Redesigning an Antibody Fv Against the Quinol Monooxygenase YgiN

The surface covered by this antibody is a mixed one. Acidic side chains line part of a helix, a greasy hollow lies between helix and strand, and a strand edge offers backbone groups for hydrogen bonding. The target is the quinol monooxygenase YgiN from Pseudomonadota, and the binder is an antibody Fv, a heavy-chain and a light-chain variable domain. All structures here are computed models, and whether a change helped, hurt or made no difference to binding was likewise judged by computation, not by experiment.

Target sequence: MTIIVAGKLLLKAGMREEFIEKSIPAILLARQNKACVDFSVSPDSVDANRVNIFEQWTTEEALTKFRDSGPESDTLSMVEVVDIKEFTL

Starting antibody, heavy-chain then light-chain: VH: QVQLVQSGSELKKPGASVKVSCKASGYTFTNYIMNWVRQAPGQGLEWMGWILAALDKTTYAQGFTGRFVFSLDTSVSTAYLQISSLKAEDTAVYYCARNRYSGFYFTNNSEGMDVWGQGTTVTVSS VL: DIQMTQSPSTLSASVGDRVTITCRASQSIQTWLAWYQQKPGKAPKLLIYKAKFLQSGVPSRFSGSGSGTEFTLTISSLQPDDFATYYCQQGREDPATFGQGTKLEIK

This is the structural model for those sequences.
Amino acid sequence: MTIIVAGKLLLKAGMREEFIEKSIPAILLARQNKACVDFSVSPDSVDANRVNIFEQWTTEEALTKFRDSGPESDTLSMVEVVDIKEFTL
Amino acid sequence: QVQLVQSGSELKKPGASVKVSCKASGYTFTNYIMNWVRQAPGQGLEWMGWILAALDKTTYAQGFTGRFVFSLDTSVSTAYLQISSLKAEDTAVYYCARNRYSGFYFTNNSEGMDVWGQGTTVTVSS
Amino acid sequence: DIQMTQSPSTLSASVGDRVTITCRASQSIQTWLAWYQQKPGKAPKLLIYKAKFLQSGVPSRFSGSGSGTEFTLTISSLQPDDFATYYCQQGREDPATFGQGTKLEIK
Repeated sequence: MTIIVAGKLLLKAGMREEFIEKSIPAILLARQNKACVDFSVSPDSVDANRVNIFEQWTTEEALTKFRDSGPESDTLSMVEVVDIKEFTL
Repeated sequence: QVQLVQSGSELKKPGASVKVSCKASGYTFTNYIMNWVRQAPGQGLEWMGWILAALDKTTYAQGFTGRFVFSLDTSVSTAYLQISSLKAEDTAVYYCARNRYSGFYFTNNSEGMDVWGQGTTVTVSS
Repeated sequence: DIQMTQSPSTLSASVGDRVTITCRASQSIQTWLAWYQQKPGKAPKLLIYKAKFLQSGVPSRFSGSGSGTEFTLTISSLQPDDFATYYCQQGREDPATFGQGTKLEIK
């Protein structure tokens, strides 16, 4: 089973650098999980207020458990638009 | 302890207004979607829409885009439902309920509502 | 809008029975389905999220299964506390519609 979580976040002006910095603990934790094939939060090369999200997981259970156990963060307050979707392949 | 505590029952006449409050405690109020759900007497659950402070975003179900207004006061972690020009068919129990939050960023899908207020009965009769 | 249809509308059962309640979506909702229990005069209580995951504090006799358009809630051995109305709700897209409910009554 392959689960892809992918899409974009449009951030409030000037927030991208702080958003990415605050995402690093979650990225590192996810990449240590054996069910996580990849987890990235990347700045968009064209839109200075955009980040691109990519996650790949081998099981839905691991993804759900990671989401349930992740630290609460104030990163959502930096976001204007969320356009992220989950795909099962 | 995560809680949602709603204001008390209301008895109103047609044409009046009501404002139901929903005070949250035990979590980061601004980062969770707050839903409003209606249940008319003897009927099932009806989703009315949601509000989220962190994205400054409100969504109403069709049928609730006029007389129904959601608002927040983040300084006291309280959500409000205001209903204007009350009609007899507005008689119902109104619930606030928060979505589950599962990560450091919001996704567009809902995993369900894990914490509910106790409900506020609004009765509209002449 | 995605329509959610539950069956049966009413179910009579005895303590100790295995019961199954079904929920059907008018189009695929993948696994974005929640199950709730509601007792008279009380707020709904989340039982199952993402079709199959048990909410914290919910007894293990409750289980959920399904994906796409067909979903089931199962109670493996019915207890007196389980007589209630059960609702499914899709979370794939707004409006997050509920099923019409299934009333589980004592036989």

Residues are numbered sequentially along each chain. On the target, E60, E61, T64, R67 and D68 lie along one helix. L9, F19, L76, V79 and V82 form the greasy area, and the strand from E80 to E86 runs beside it. The starting antibody could not be placed on this surface with any confidence, so its own contacts cannot be read.

The first design made the heavy-chain change N109Y, in CDR-H3. It was predicted to bind better than the start and became the running best. With N109 there had been no reliable placement to examine; in the new model, heavy-chain Y109 lay against target K85 and E86. A likely reason is size: the broad aromatic ring can cover more of these two side chains than a small asparagine can.

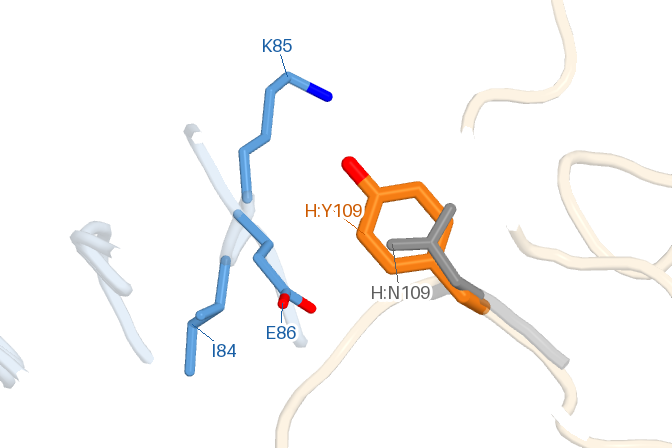
Heavy-chain N109Y beside target residues I84, K85 and E86, with the old side chain in gray, the new one in orange and the target's residues in blue. The close-ups each come from a single predicted structure, whose polar contacts are dashed; the text goes by what most predictions agree on, which may be fewer bonds.

The second design altered the same position again, with heavy-chain Y109R. Predicted binding was far weaker, and the running best kept Y109. The tyrosine's packing on target K85 and E86 was gone, and the model no longer settled on a trustworthy placement. Arginine could in principle pair with E86, but it also brings a positive charge towards K85, and that repulsion, with the loss of the ring, may account for the drop.

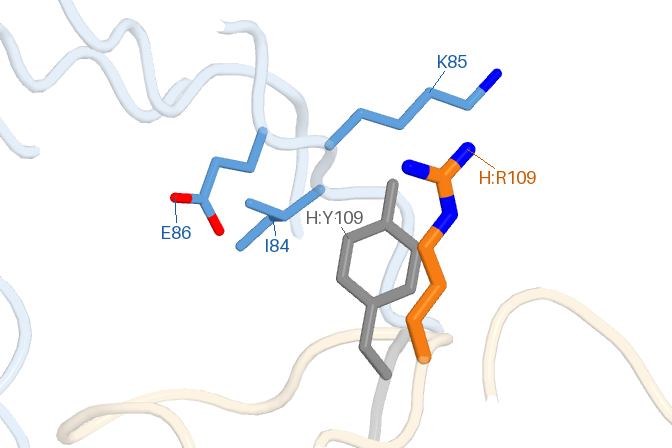
Heavy-chain Y109R beside target residues I84, K85 and E86.

The third design carried the heavy-chain change F104N, also in CDR-H3. It was predicted to bind more tightly, and it replaced the running best. F104 had packed against target A26, F39 and F66. N104 instead used its side chain to hydrogen-bond to the backbone of F66, R67 and S69, while resting on R67 and G70. Nearby, heavy-chain S102 gained a hydrogen bond to the R67 backbone, and F106 gained contact with T75. The gain probably reflects asparagine's polarity, since phenylalanine's side chain cannot form such hydrogen bonds.

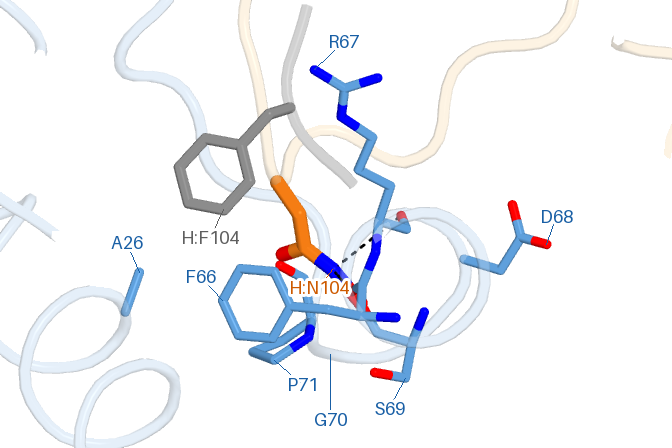
Heavy-chain F104N near target residues A26, F66, R67, D68, S69, G70 and P71.

The fourth design changed heavy-chain F106 to tyrosine, F106Y, which adds one hydroxyl to the ring. Predicted binding was reduced, so F106 stayed. The phenylalanine had been buried among target L9, F19, T75, L76, V79 and V82. Y106 kept only L9 and L76 from that set as packing partners, and hydrogen-bonded to T75. Heavy-chain N104 also lost its contacts with R67. The likely reason is that a polar hydroxyl suits a greasy pocket poorly, and one new hydrogen bond did not make up for the lost packing.

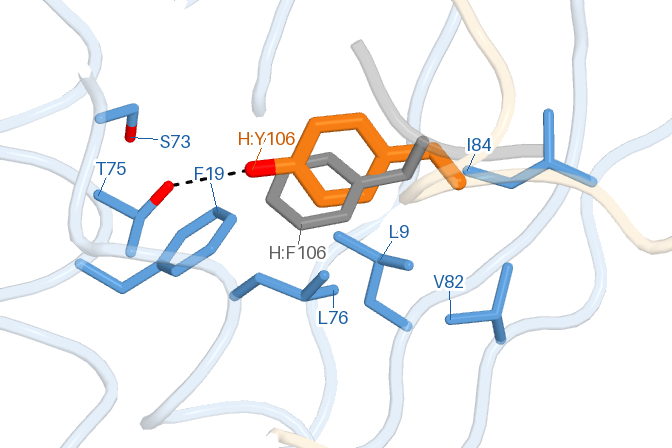
Heavy-chain F106Y among target residues L9, F19, S73, T75, L76, V82 and I84.

The fifth design turned to the light-chain with K52G, in CDR-L2. It was predicted to bind far more weakly, and the running best was unchanged. K52 had formed salt bridges with target E60 and E61. Glycine has no side chain with which to replace them, and the modelled placement was lost. Removing a positive charge that faces two acids is a plausible cause.

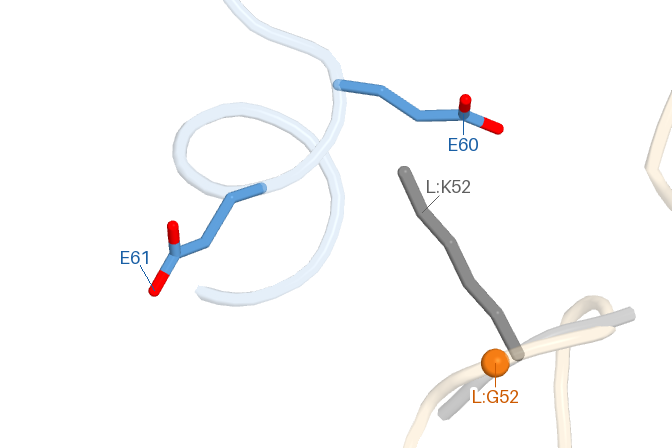
Light-chain K52G facing target residues E60 and E61.

The sixth design combined three changes: heavy-chain F106Y, light-chain Y49N and light-chain K50Q. Its expected affinity was far lower, with no dependable placement, and it was set aside. Light-chain Y49, a framework residue, had packed on target T64 and hydrogen-bonded to D68. K50, in CDR-L2, had formed salt bridges with E60 and E86, despite having the like-charged R67 close by. F106Y alone had cost less than this, so the light-chain changes, or the combination, probably added to the damage. Their separate shares cannot be told apart.

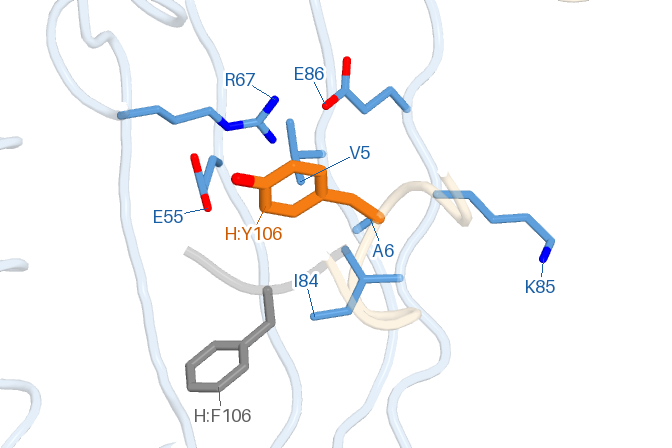
Heavy-chain F106Y, with the variant laid onto the earlier design's pose, near target residues V5, A6, E55, R67, I84, K85 and E86.

The seventh design made the heavy-chain change N108T. It was predicted to bind worse, and N108 was retained. The asparagine side chain had hydrogen-bonded to the backbone of target V82 and I84 while packing on V82. T108 kept the bond to I84 and touched V82 and D83, but lost the bond to V82. Heavy-chain N104 also gave up its hydrogen bonds to F66 and R67. Threonine's smaller polar group, able to satisfy fewer partners, is a reasonable explanation.

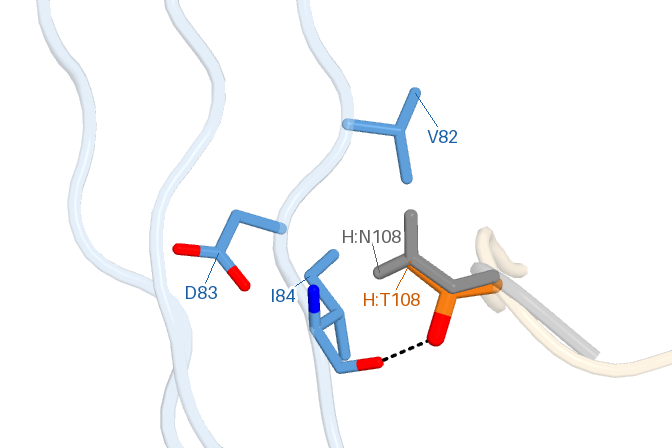
Heavy-chain N108T beside target residues V82, D83 and I84.

The eighth design replaced a small polar residue with an acid, heavy-chain S102D. Predicted binding was weaker, and S102 remained. The serine had hydrogen-bonded to the backbone of target R67 and packed on D68; D102 made only slight contact with R67. There were gains, as heavy-chain Y101 reached E72 and G103 formed a backbone-to-backbone hydrogen bond with R67. Against these, N104 lost its bonds to F66 and R67, and L55 lost contact with E80. Although aspartate might have paired with R67, no salt bridge appeared, and repulsion from D68 may have mattered more.

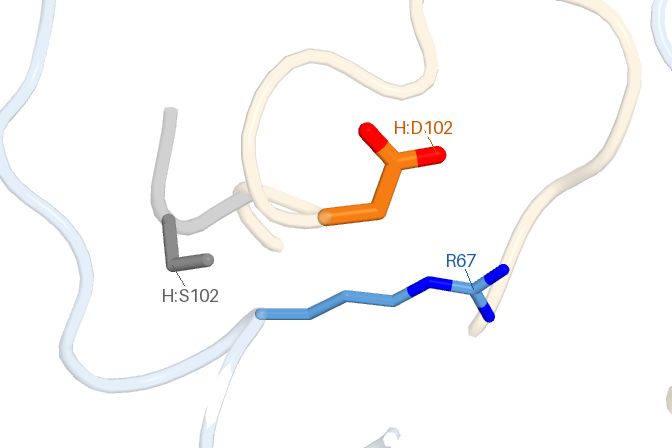
Heavy-chain S102D near target residue R67, with the old binder laid onto the new pose.

The ninth design made the light-chain change Q30K, in CDR-L1. It was predicted to bind far more weakly and was not adopted. Q30 had used its side chain to hydrogen-bond to the backbone of target E86, whereas K30 hardly met that residue. Heavy-chain N104 moved its contacts from F66 and R67 to P71 and E72, and L52 gained packing on L76. Lysine's charge should suit an acid, yet no salt bridge formed, and the contacts do not fully explain so large a fall.

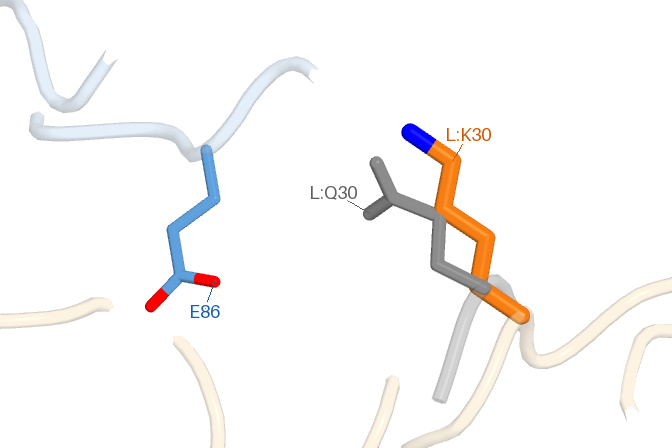
Light-chain Q30K beside target residue E86.

The tenth design carried heavy-chain L55M, in CDR-H2. It was predicted to bind better and became the new running best. L55 had packed on target L76, V79 and E80. M55 kept L76 and V79 and reached V81 and V82, while N104 lost its contacts with R67. Methionine is greasy like leucine but longer and more flexible, which probably let it cover more of this hydrophobic area.

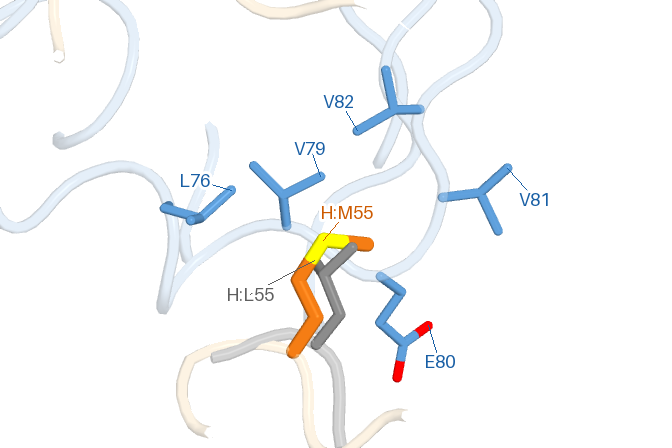
Heavy-chain L55M among target residues L76, V79, E80, V81 and V82.

The eleventh design combined heavy-chain F106L, heavy-chain N108L and light-chain W32Y. Predicted binding was essentially unchanged, and the running best stood. L106 still packed on target L9, F19 and L76 but lost V82. L108 kept its packing on V82 but not the hydrogen bonds to the backbone of V82 and I84. Light-chain Y32 still packed on E86 and added hydrogen bonds to R67 and E86. Gains and losses may have offset one another, but the combination cannot show what each change did.

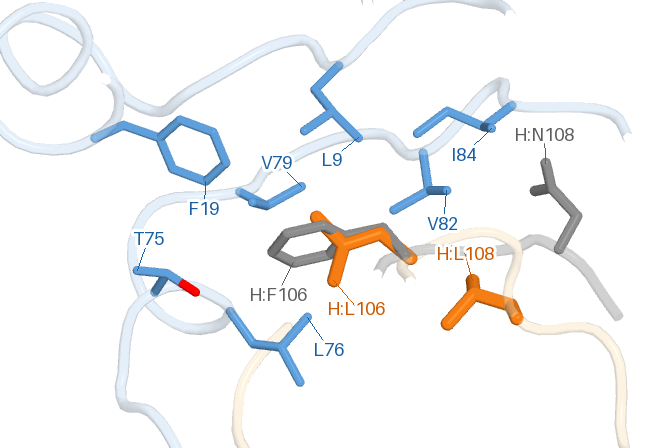
Heavy-chain F106L and N108L among target residues L9, F19, T75, L76, V79, V82 and I84.

The twelfth design joined heavy-chain N31L, heavy-chain G103F and light-chain F53V. Expected affinity fell sharply, the placement became unreliable, and none of the three was kept. N31, in CDR-H1, had hydrogen-bonded to the backbone of target S73, which a leucine side chain cannot do. G103 had only grazed P71 and S73. Light-chain F53 had packed on E60, E61 and T64, where valine offers less surface. Any of these changes, or all together, could be responsible.

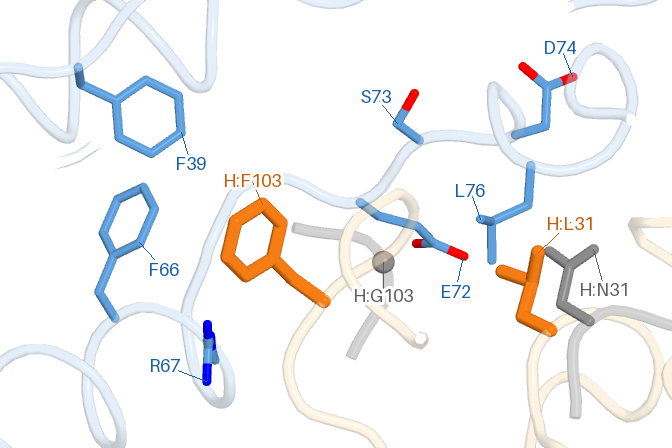
Heavy-chain G103F and N31L near target residues F39, F66, R67, E72, S73, D74 and L76.

The thirteenth design made the heavy-chain change Y105F, removing a hydroxyl. Predicted binding was about the same, and Y105 stayed in the running best. Both side chains packed on target R67, and heavy-chain E111 gained a salt bridge with R67. The shared aromatic ring seems to be what counts here, since the tyrosine's hydroxyl had no modelled partner on the target.

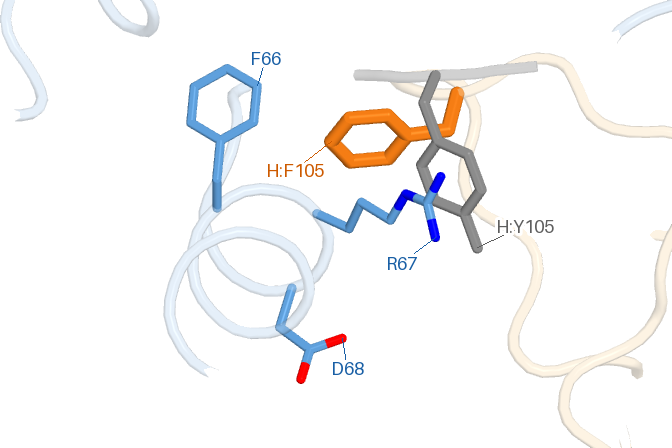
Heavy-chain Y105F near target residues F66, R67 and D68.

The fourteenth design changed light-chain Y49 to glutamate, Y49E. It was predicted to bind more weakly, and Y49 was kept. The tyrosine had packed on target T64 and hydrogen-bonded to D68; E49 held no lasting contact. Heavy-chain N31 also lost its bond to S73, though Y101 and N108 gained contacts with L76 and D83. Placing a negative charge near D68 is a likely cause.

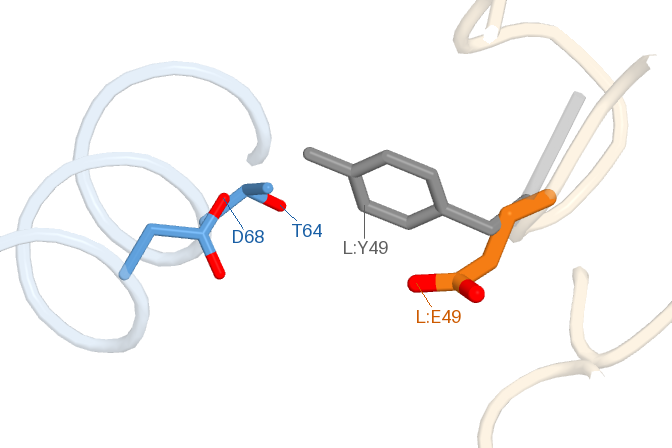
Light-chain Y49E near target residues T64 and D68.

The fifteenth design made the light-chain change F53D. Predicted binding was much weaker, with no credible placement, and F53 was retained. The phenylalanine had packed on target E60, E61 and T64. Aspartate gives up the ring and puts a negative charge opposite two others, so repulsion is a sensible inference.

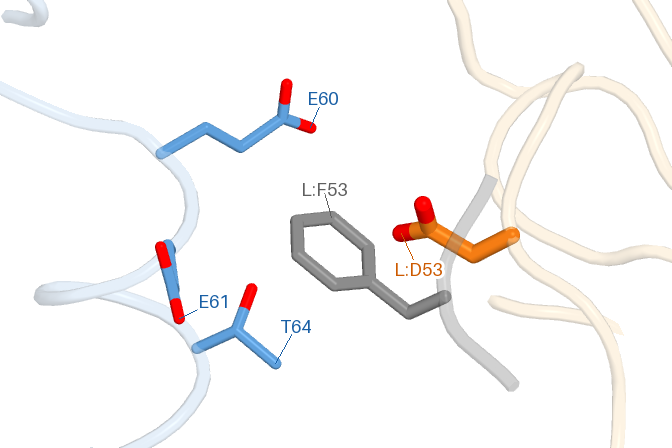
Light-chain F53D facing target residues E60, E61 and T64.

The sixteenth design combined heavy-chain Y101I, heavy-chain Y105F and light-chain W32F. It was predicted to bind more tightly and became the running best. I101 made slight contact with target R67 and D68, where Y101 had grazed L76. F105 packed on F66, R67 and G70, and F32 packed on E86 as W32 had. N104 gained a hydrogen bond to the L76 backbone, and E111 a salt bridge with R67, while light-chain Y49 lost its bond to D68. Y105F alone had changed little, so the gain probably needed Y101I, W32F or the combination.

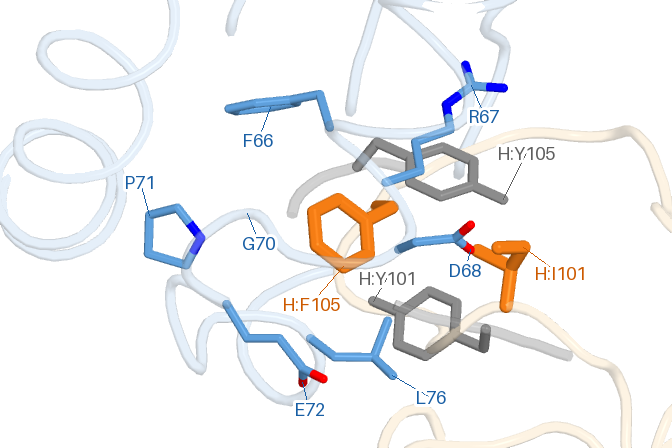
Heavy-chain Y105F and Y101I near target residues F66, R67, D68, G70, P71, E72 and L76.

This last design was the best overall, with predicted binding far stronger than the start's. It carries heavy-chain L55M, Y101I, F104N, Y105F and N109Y, and light-chain W32F.

Final antibody, heavy-chain then light-chain: VH: QVQLVQSGSELKKPGASVKVSCKASGYTFTNYIMNWVRQAPGQGLEWMGWILAAMDKTTYAQGFTGRFVFSLDTSVSTAYLQISSLKAEDTAVYYCARNRISGNFFTNYSEGMDVWGQGTTVTVSS VL: DIQMTQSPSTLSASVGDRVTITCRASQSIQTFLAWYQQKPGKAPKLLIYKAKFLQSGVPSRFSGSGSGTEFTLTISSLQPDDFATYYCQQGREDPATFGQGTKLEIK

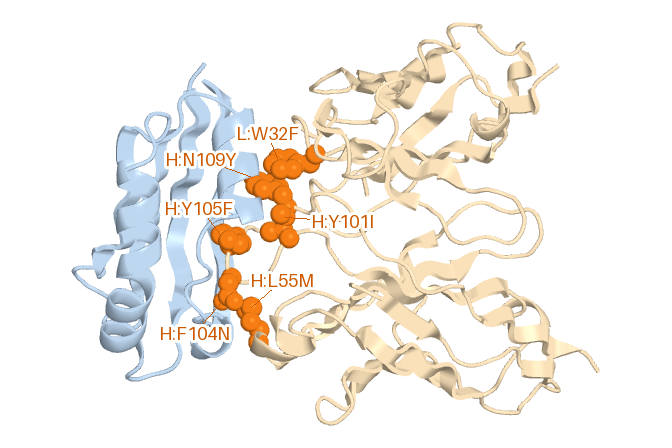
The whole final complex, with the target in pale blue, the binder in pale orange and the side chains that differ from the start shown as orange spheres.

Taken together, the predictions favor a binder that matches each part of this surface in kind. Target E60, E61 and E86 call for positive charge from the light-chain. K52 has the clearest support, while K50 was tested only alongside other changes. Light-chain F53 should stay aromatic, and an acid there is best avoided; valine remains unresolved. Light-chain Y49 is preferred to glutamate, and Q30 to lysine. At position 32, tryptophan, tyrosine and phenylalanine all packed on E86.

The greasy area around L9, F19, L76, V79 and V82 favors heavy-chain F106 and a long, flexible M55. Tyrosine at 106 was predicted to be worse, while leucine was tolerated within a combination. Exposed backbone favors asparagine at heavy-chain 104 and 108, though leucine at 108 was tolerated in that same combination. Y109 should keep its ring against K85 and E86, and arginine should be avoided there. Position 105 accepts either tyrosine or phenylalanine over R67. Near D68, S102 is favored over aspartate. Acids are risky beside the target's own acids, but heavy-chain E111 shows that one can fit where it meets R67.